# Shaping a minibinder against a DDE-type transposase

Our target is a DDE-type integrase/transposase/recombinase from Bacillota, possibly a single domain of it. The site lies mostly on beta strands, where isoleucines and phenylalanines form a hydrophobic surface accompanied by a few charged side chains.

Here is the target: MYPRKLARNRTVTDSNQLFETDIKYGFIAGEERFFFILSCIDVYDRSIVAFHIGLSCEAKDVASTLQSALMKRQLFEALEKPVIRSDNGPQFVSHAFQQACTSFGVEHERIPQKRRI

And here is our starting minibinder, 92 residues long: SYFAQHAEAFKEQVLDNSKGKSKEDLKFLILGFVQILEETEDEDDDPEENRQFYEALREIVKNAKTKEELRQKAQKVVEETVAKAKAKAAAQ

Predicted starting complex, target first:
């Protein structure tokens, strides 16, 4: 078993154990502009813990969104923190995002997934 | 529901505080939000209520003359939609 596969076999039994993050983006015809939606969802209770929508989605936006999720669930001082799951999108493989996860003390788990749009 | 949760999150992120955004940026974010929700419809949602919501937001974007009018009218539509969704959930 590869080390990362243990996270894919994770059993979730309560809120605040696993947050799944996803970035959706689109292009509005006639506007010639991209927009981005970043959602952070608790896998167990299915609630949106944090959300970002904007004309860009940079490392600072991803880090702020993760910080908001942890604040909303009062997890900054928790002994056990959620795992943050994402795909391999550019924002999630960035050095800045990895530094944010380390700074917050959360484990980041990446899994492959198909592009959506 | 997925629809109501995203509408509430959009309001909190974009509509409750639009400092630093132009009217055109706000218009674009509303249109982008509507487009994504239309493309990701939840089977548990009421399609006609969703369509009315999308049409209301598009009409506000089309007709609002100022940023504050756009923000306030969009905020009201989202608040009404979220309240309706919460009432429906409580009745189940």
């Amino acid at each position: 078993m590869y080390p990362r596969k243990l996270a894919r076999n994770r059993t979730v039994t309560d809120s605040n154990q696993l947050f799944e993050t996803d970035i959706k983006y689109g292009f509005i015809a006639g506007e010639e502009r991209f927009f981005f939606i970043l959602s952070c969802i608790d896998v167990y209770d299915r609630s949106i813990v944090a959300f970002h929508i904007g004309l860009s989605c940079e490392a600072k936006d991803v880090a702020s969104t993760l910080q908001s999720a942890l604040m909303k669930r009062q997890l900054f001082e928790a002994l056990e923190k959620p795992v943050i799951r994402s795909d391999n999108g550019p924002q999630f493989v960035s050095h800045a995002f990895q530094q944010a996860c380390t700074s917050f003390g959360v484990e980041h788990e990446r899994i492959p997934q198909k592009r959506r749009i | 529901s997925y629809f109501a949760q995203h509408a509430e999150a959009f309001k909190e992120q974009v509509l409750d505080n639009s400092k630093g955004k132009s009217k055109e940026d706000l218009k674009f974010l509303i249109l982008g939000f509507v487009q994504i929700l239309e493309e990701t419809e939840d089977e548990d949602d009421d399609p006609e209520e969703n369509r009315q919501f999308y049409e209301a937001l598009r009409e506000i974007v089309k007709n609002a003359k100022t940023k504050e009018e756009l923000r306030q009218k969009a905020q009201k539509v989202v608040e009404e939609t979220v309240a309706k969704a919460k009432a429906k959930a409580a009745a189940q």

Its first helix lies along target I48, F51 and I53, while its second covers target I28, F35, I37 and L55. Every structure and binding effect here is computed rather than measured, and could be mistaken. Each round is compared with the parent, the best design so far, and mutations carry forward only when the variant improves on it.

## 1. F28H and Q35L

When F28H and Q35L enter the second helix, the predicted complex is about as tight as before. Histidine gives up packing against target F34 and F35 but hydrogen-bonds to target E31 and R33. Binder L35 loses target F35, while binder K27 gains a salt bridge to target E31. The gains and losses may cancel.

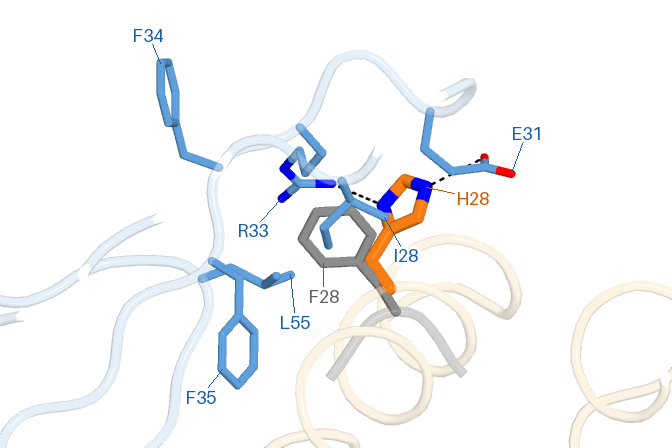
F28H is shown with the old side chain in gray, the new one in orange, and target I28, E31, R33, F34, F35 and L55 in blue. Dashes in these pictures mark polar contacts in a single prediction; a bond that most other predictions lack is treated as absent in the text.

## 2. A9M

If the first helix takes on A9M, engagement is expected to be preserved. Alanine already touches target F51, and methionine also reaches target I48 and A50. Meanwhile, binder D25 and L29 lose target L55, perhaps offsetting that extra reach.

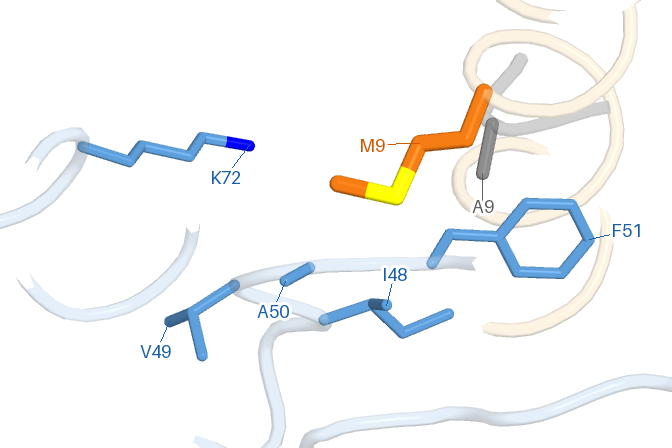
Here is A9M beside target I48, A50 and F51.

## 3. Q5L

The Q5L variant is predicted to bind about as well as the parent. This first-helix glutamine hydrogen-bonds to the backbone of target R46 and I48. Leucine cannot, but it still rests against I48. New contacts elsewhere, including binder F10 with target F51, may compensate.

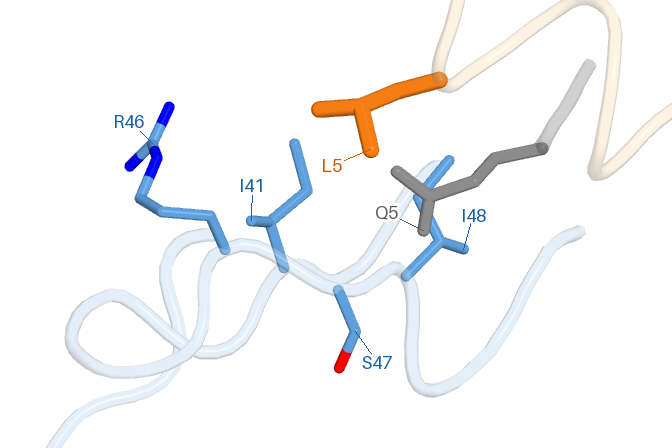
We see Q5L with target I41, R46, S47 and I48.

## 4. A9L and F10L

With A9L and F10L, we expect essentially unchanged binding. Binder L9 adds target I48, while L10 gives up the phenylalanine's contact with target I53. The first helix seems to trade one hydrophobic contact for another.

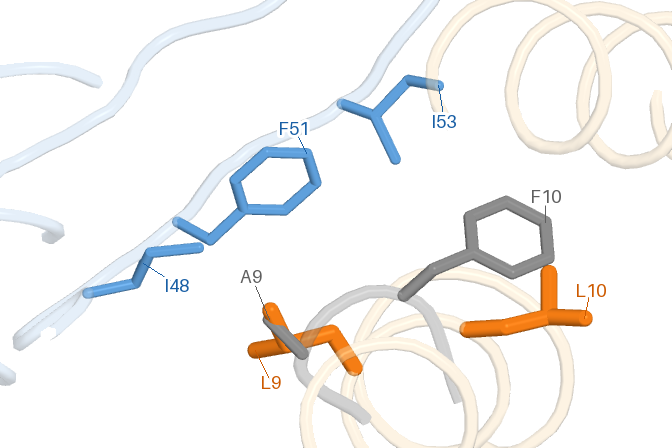
A9L and F10L appear with target I48, F51 and I53.

## 5. D25W and G32F

If the second helix takes on D25W and G32F, engagement is predicted to be severely impaired. Tryptophan cannot make the aspartate's salt bridge to target R33, and phenylalanine adds bulk where glycine only grazes target I28 and F35. Crowding is plausible, but the binder cannot be placed reliably, and we cannot separate the mutations.

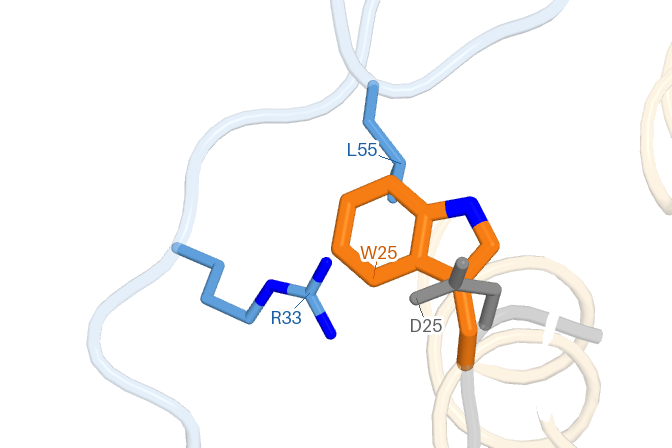
D25W is shown near target R33 and L55, with the variant laid onto the parent's pose.

## 6. A9L and F10I

The variant with A9L and F10I is expected to bind much like the parent. Again binder L9 reaches target I48, and position 10 lets go of target I53. Isoleucine, like leucine, appears too short to replace the ring's contact, though the pair is tolerated.

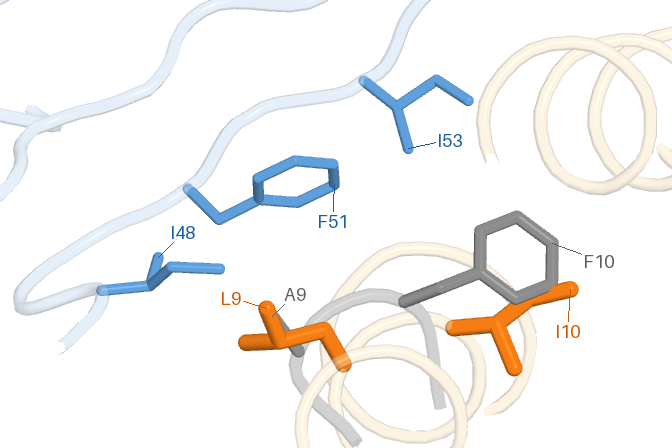
Here are A9L and F10I with target I48, F51 and I53.

## 7. G32P

When G32P is introduced, the predicted complex is weaker. Glycine sits close to target I28 and F35, and with proline no dependable arrangement emerges. Proline may distort the second helix or crowd the target, but we have no contacts to tell us which.

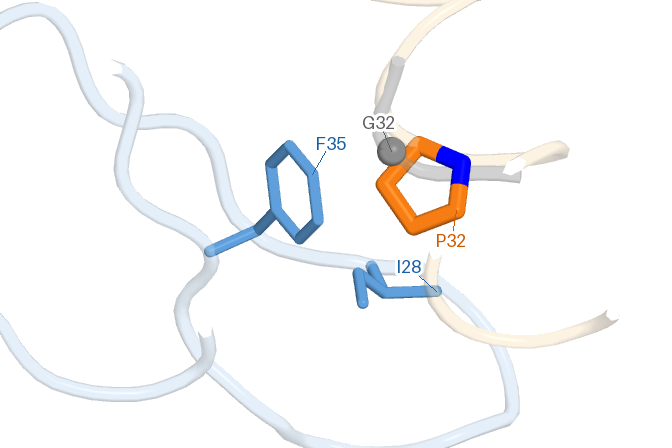
G32P is drawn with target I28 and F35.

## 8. Q13R

If the binder takes on Q13R, engagement is expected to hold steady. Arginine keeps the first helix's contact with target H52 and adds a hydrogen bond to it. Such bonds compete with water, which may explain the lack of benefit.

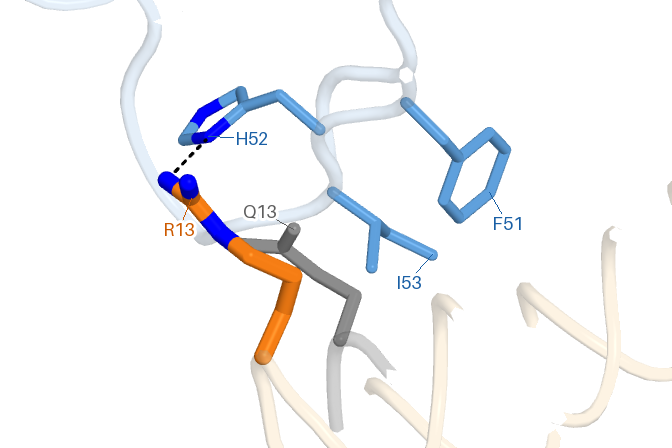
We see Q13R beside target F51, H52 and I53.

## 9. A9L

The A9L variant is predicted to match the parent. Leucine keeps target F51 and adds target I48, which binder Y2 now touches too. As with methionine, a larger side chain here brings no evident advantage.

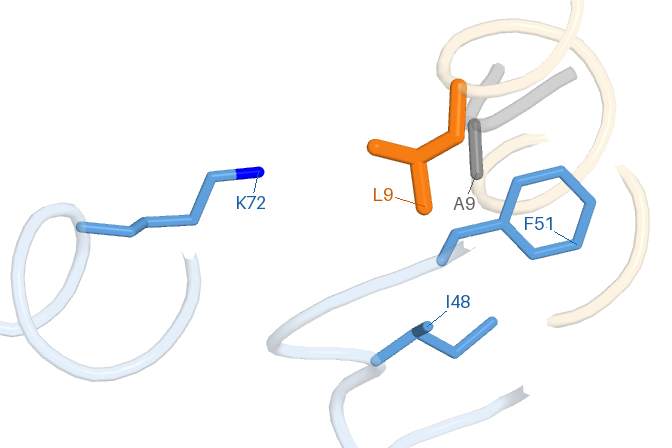
A9L appears with target I48, F51 and K72.

## 10. A9W and G32F

When A9W and G32F come together, the modelled complex is far weaker, with no reliable placement of the binder. Large rings replace the alanine beside target F51 and the glycine beside target I28 and F35. Sharing this outcome with round 5 makes G32F the suspect, although it is never tested alone.

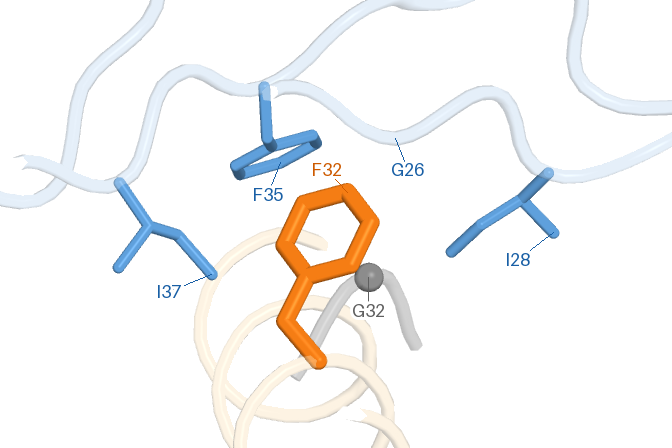
Here is G32F with target G26, I28, F35 and I37.

## 11. D25T

Give the binder D25T, and engagement is predicted to be preserved. The salt bridge to target R33 and contact with target L55 give way to a hydrogen bond with target E31. The binder shifts, bringing its F33 against target F51. That salt bridge therefore seems dispensable.

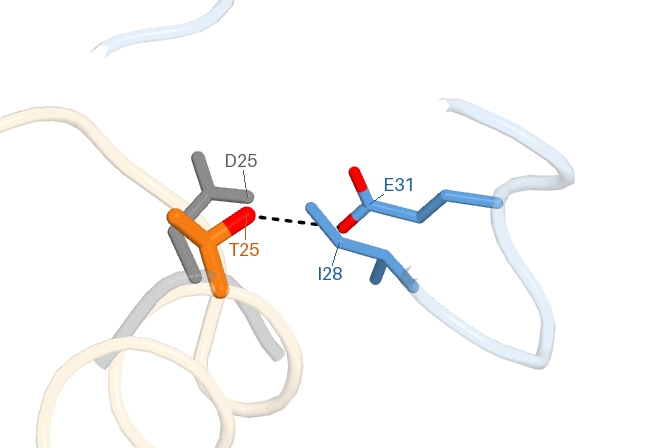
D25T is shown near target I28 and E31, with the parent laid onto the new pose.

## 12. I36F

The I36F variant is predicted to bind more avidly than the parent. On the second helix, isoleucine touches target K24, F35 and I37; phenylalanine keeps I37 and exchanges the others for target F51. Binder F33 also meets that ring, so the larger side chain may knit the hydrophobic patch together. This becomes our parent.

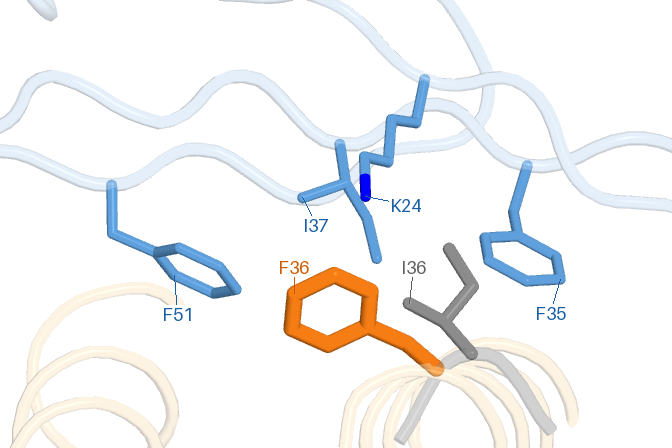
I36F is drawn with target K24, F35, I37 and F51.

## 13. H6L and I60V

When H6L and I60V are introduced, predicted binding hardly changes. In the first helix, leucine lies against target I48 and F51, just as histidine does. Binder position 60, in the third helix, makes no lasting target contact either way.

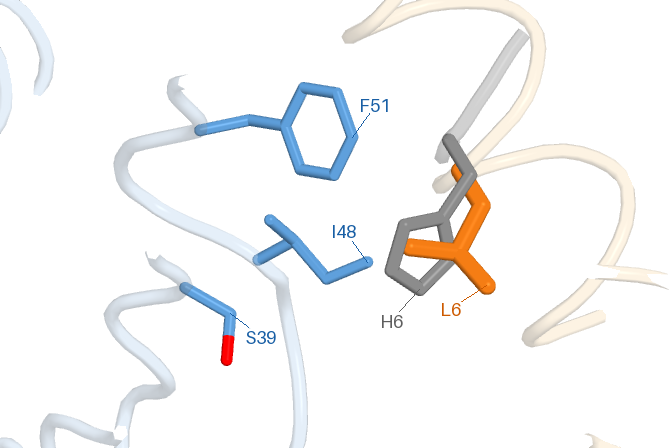
We see H6L beside target S39, I48 and F51.

## 14. H6F and T40E

If the binder takes on H6F and T40E, engagement is expected to be enhanced. Binder F6 keeps target I48 and F51 and adds target S39. On the second helix, E40 forms a salt bridge with target K24, where threonine has no stable contact. Binder Y2 also gains target I41 and R46. Either mutation could be responsible, and we carry both forward.

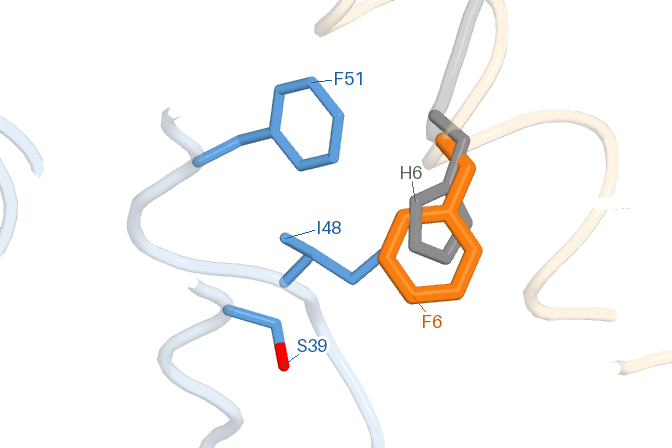
H6F appears with target S39, I48 and F51.

## 15. F28V

The F28V variant is predicted to bind more tightly than the parent. Valine retains target E31, R33 and L55 but gives up target I28, F34 and F35. Binder L29 now reaches target L55, and binder L31 picks up target I28. Removing the ring may let the second helix settle more comfortably. We keep F28V.

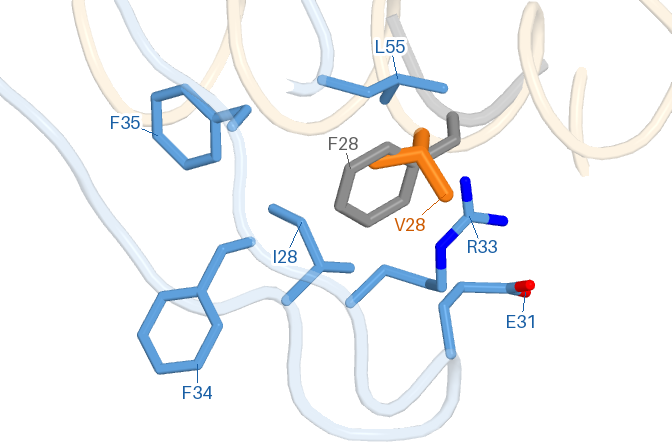
Here is F28V with target I28, E31, R33, F34, F35 and L55.

## 16. F36L

When F36L is introduced, the predicted complex is far weaker. In this parent, the phenylalanine touches target K24 and I37. Leucine keeps only I37, and binder E40 also loses its packing against target K24. The ring may support this end of the interface, though these changes hardly explain so large a drop.

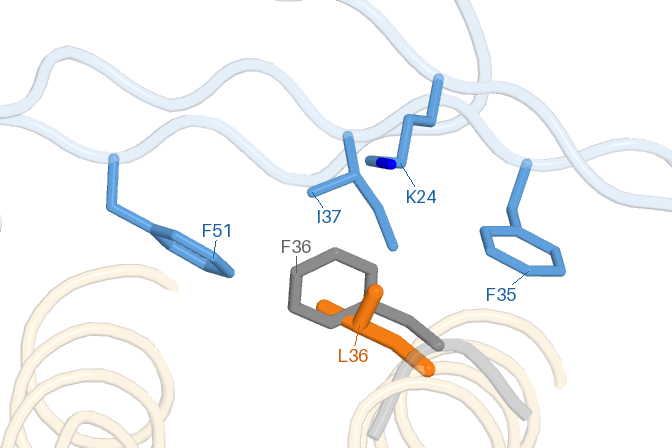
F36L is drawn with target K24, F35, I37 and F51.

## 17. F33Y

If the second helix takes on F33Y, engagement is expected to be impaired. Phenylalanine rests against target F51, whereas tyrosine merely brushes target F35. The first helix also loses contacts with target S39, I41 and R46. The added hydroxyl may be hard to accommodate in hydrophobic surroundings, and the parent stays.

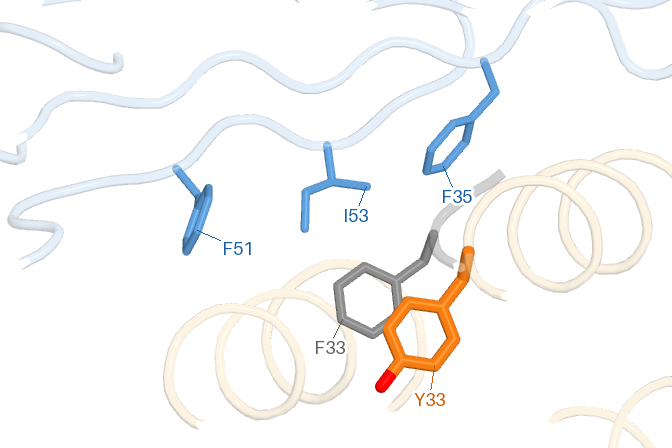
We see F33Y with target F35, F51 and I53.

## What this target wants

The best design overall carries H6F, F28V, I36F and T40E, and is predicted to bind far better than the start: SYFAQFAEAFKEQVLDNSKGKSKEDLKVLILGFVQFLEEEEDEDDDPEENRQFYEALREIVKNAKTKEELRQKAQKVVEETVAKAKAKAAAQ

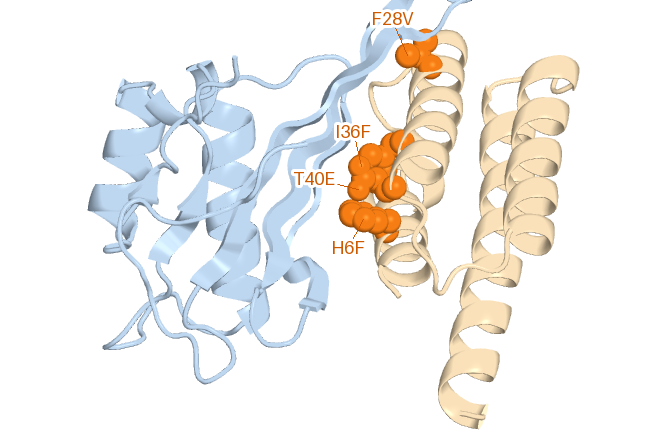
The whole final complex shows the target in pale blue, the binder in pale orange, and the side chains that differ from the start as orange spheres.

The predictions favor two helices laying hydrophobic side chains across the target's strands. On the binder's second helix, they prefer phenylalanine at 33, against target F51, and at 36, against target K24 and I37. Valine is preferred to phenylalanine at binder position 28, with nearby leucines covering target I28 and L55.

On the first helix, binder Y2, Q5 and F6 gather around target I48. Phenylalanine at 6 is favored together with glutamate at 40, which pairs with target K24. Binder positions 5, 9, 10, 13 and 25 tolerate some substitutions without a clear gain.

The predictions argue against shrinking binder F36 to leucine, adding a hydroxyl to binder F33, or putting proline, and probably a bulky ring, at position 32. There, glycine remains the best-supported choice.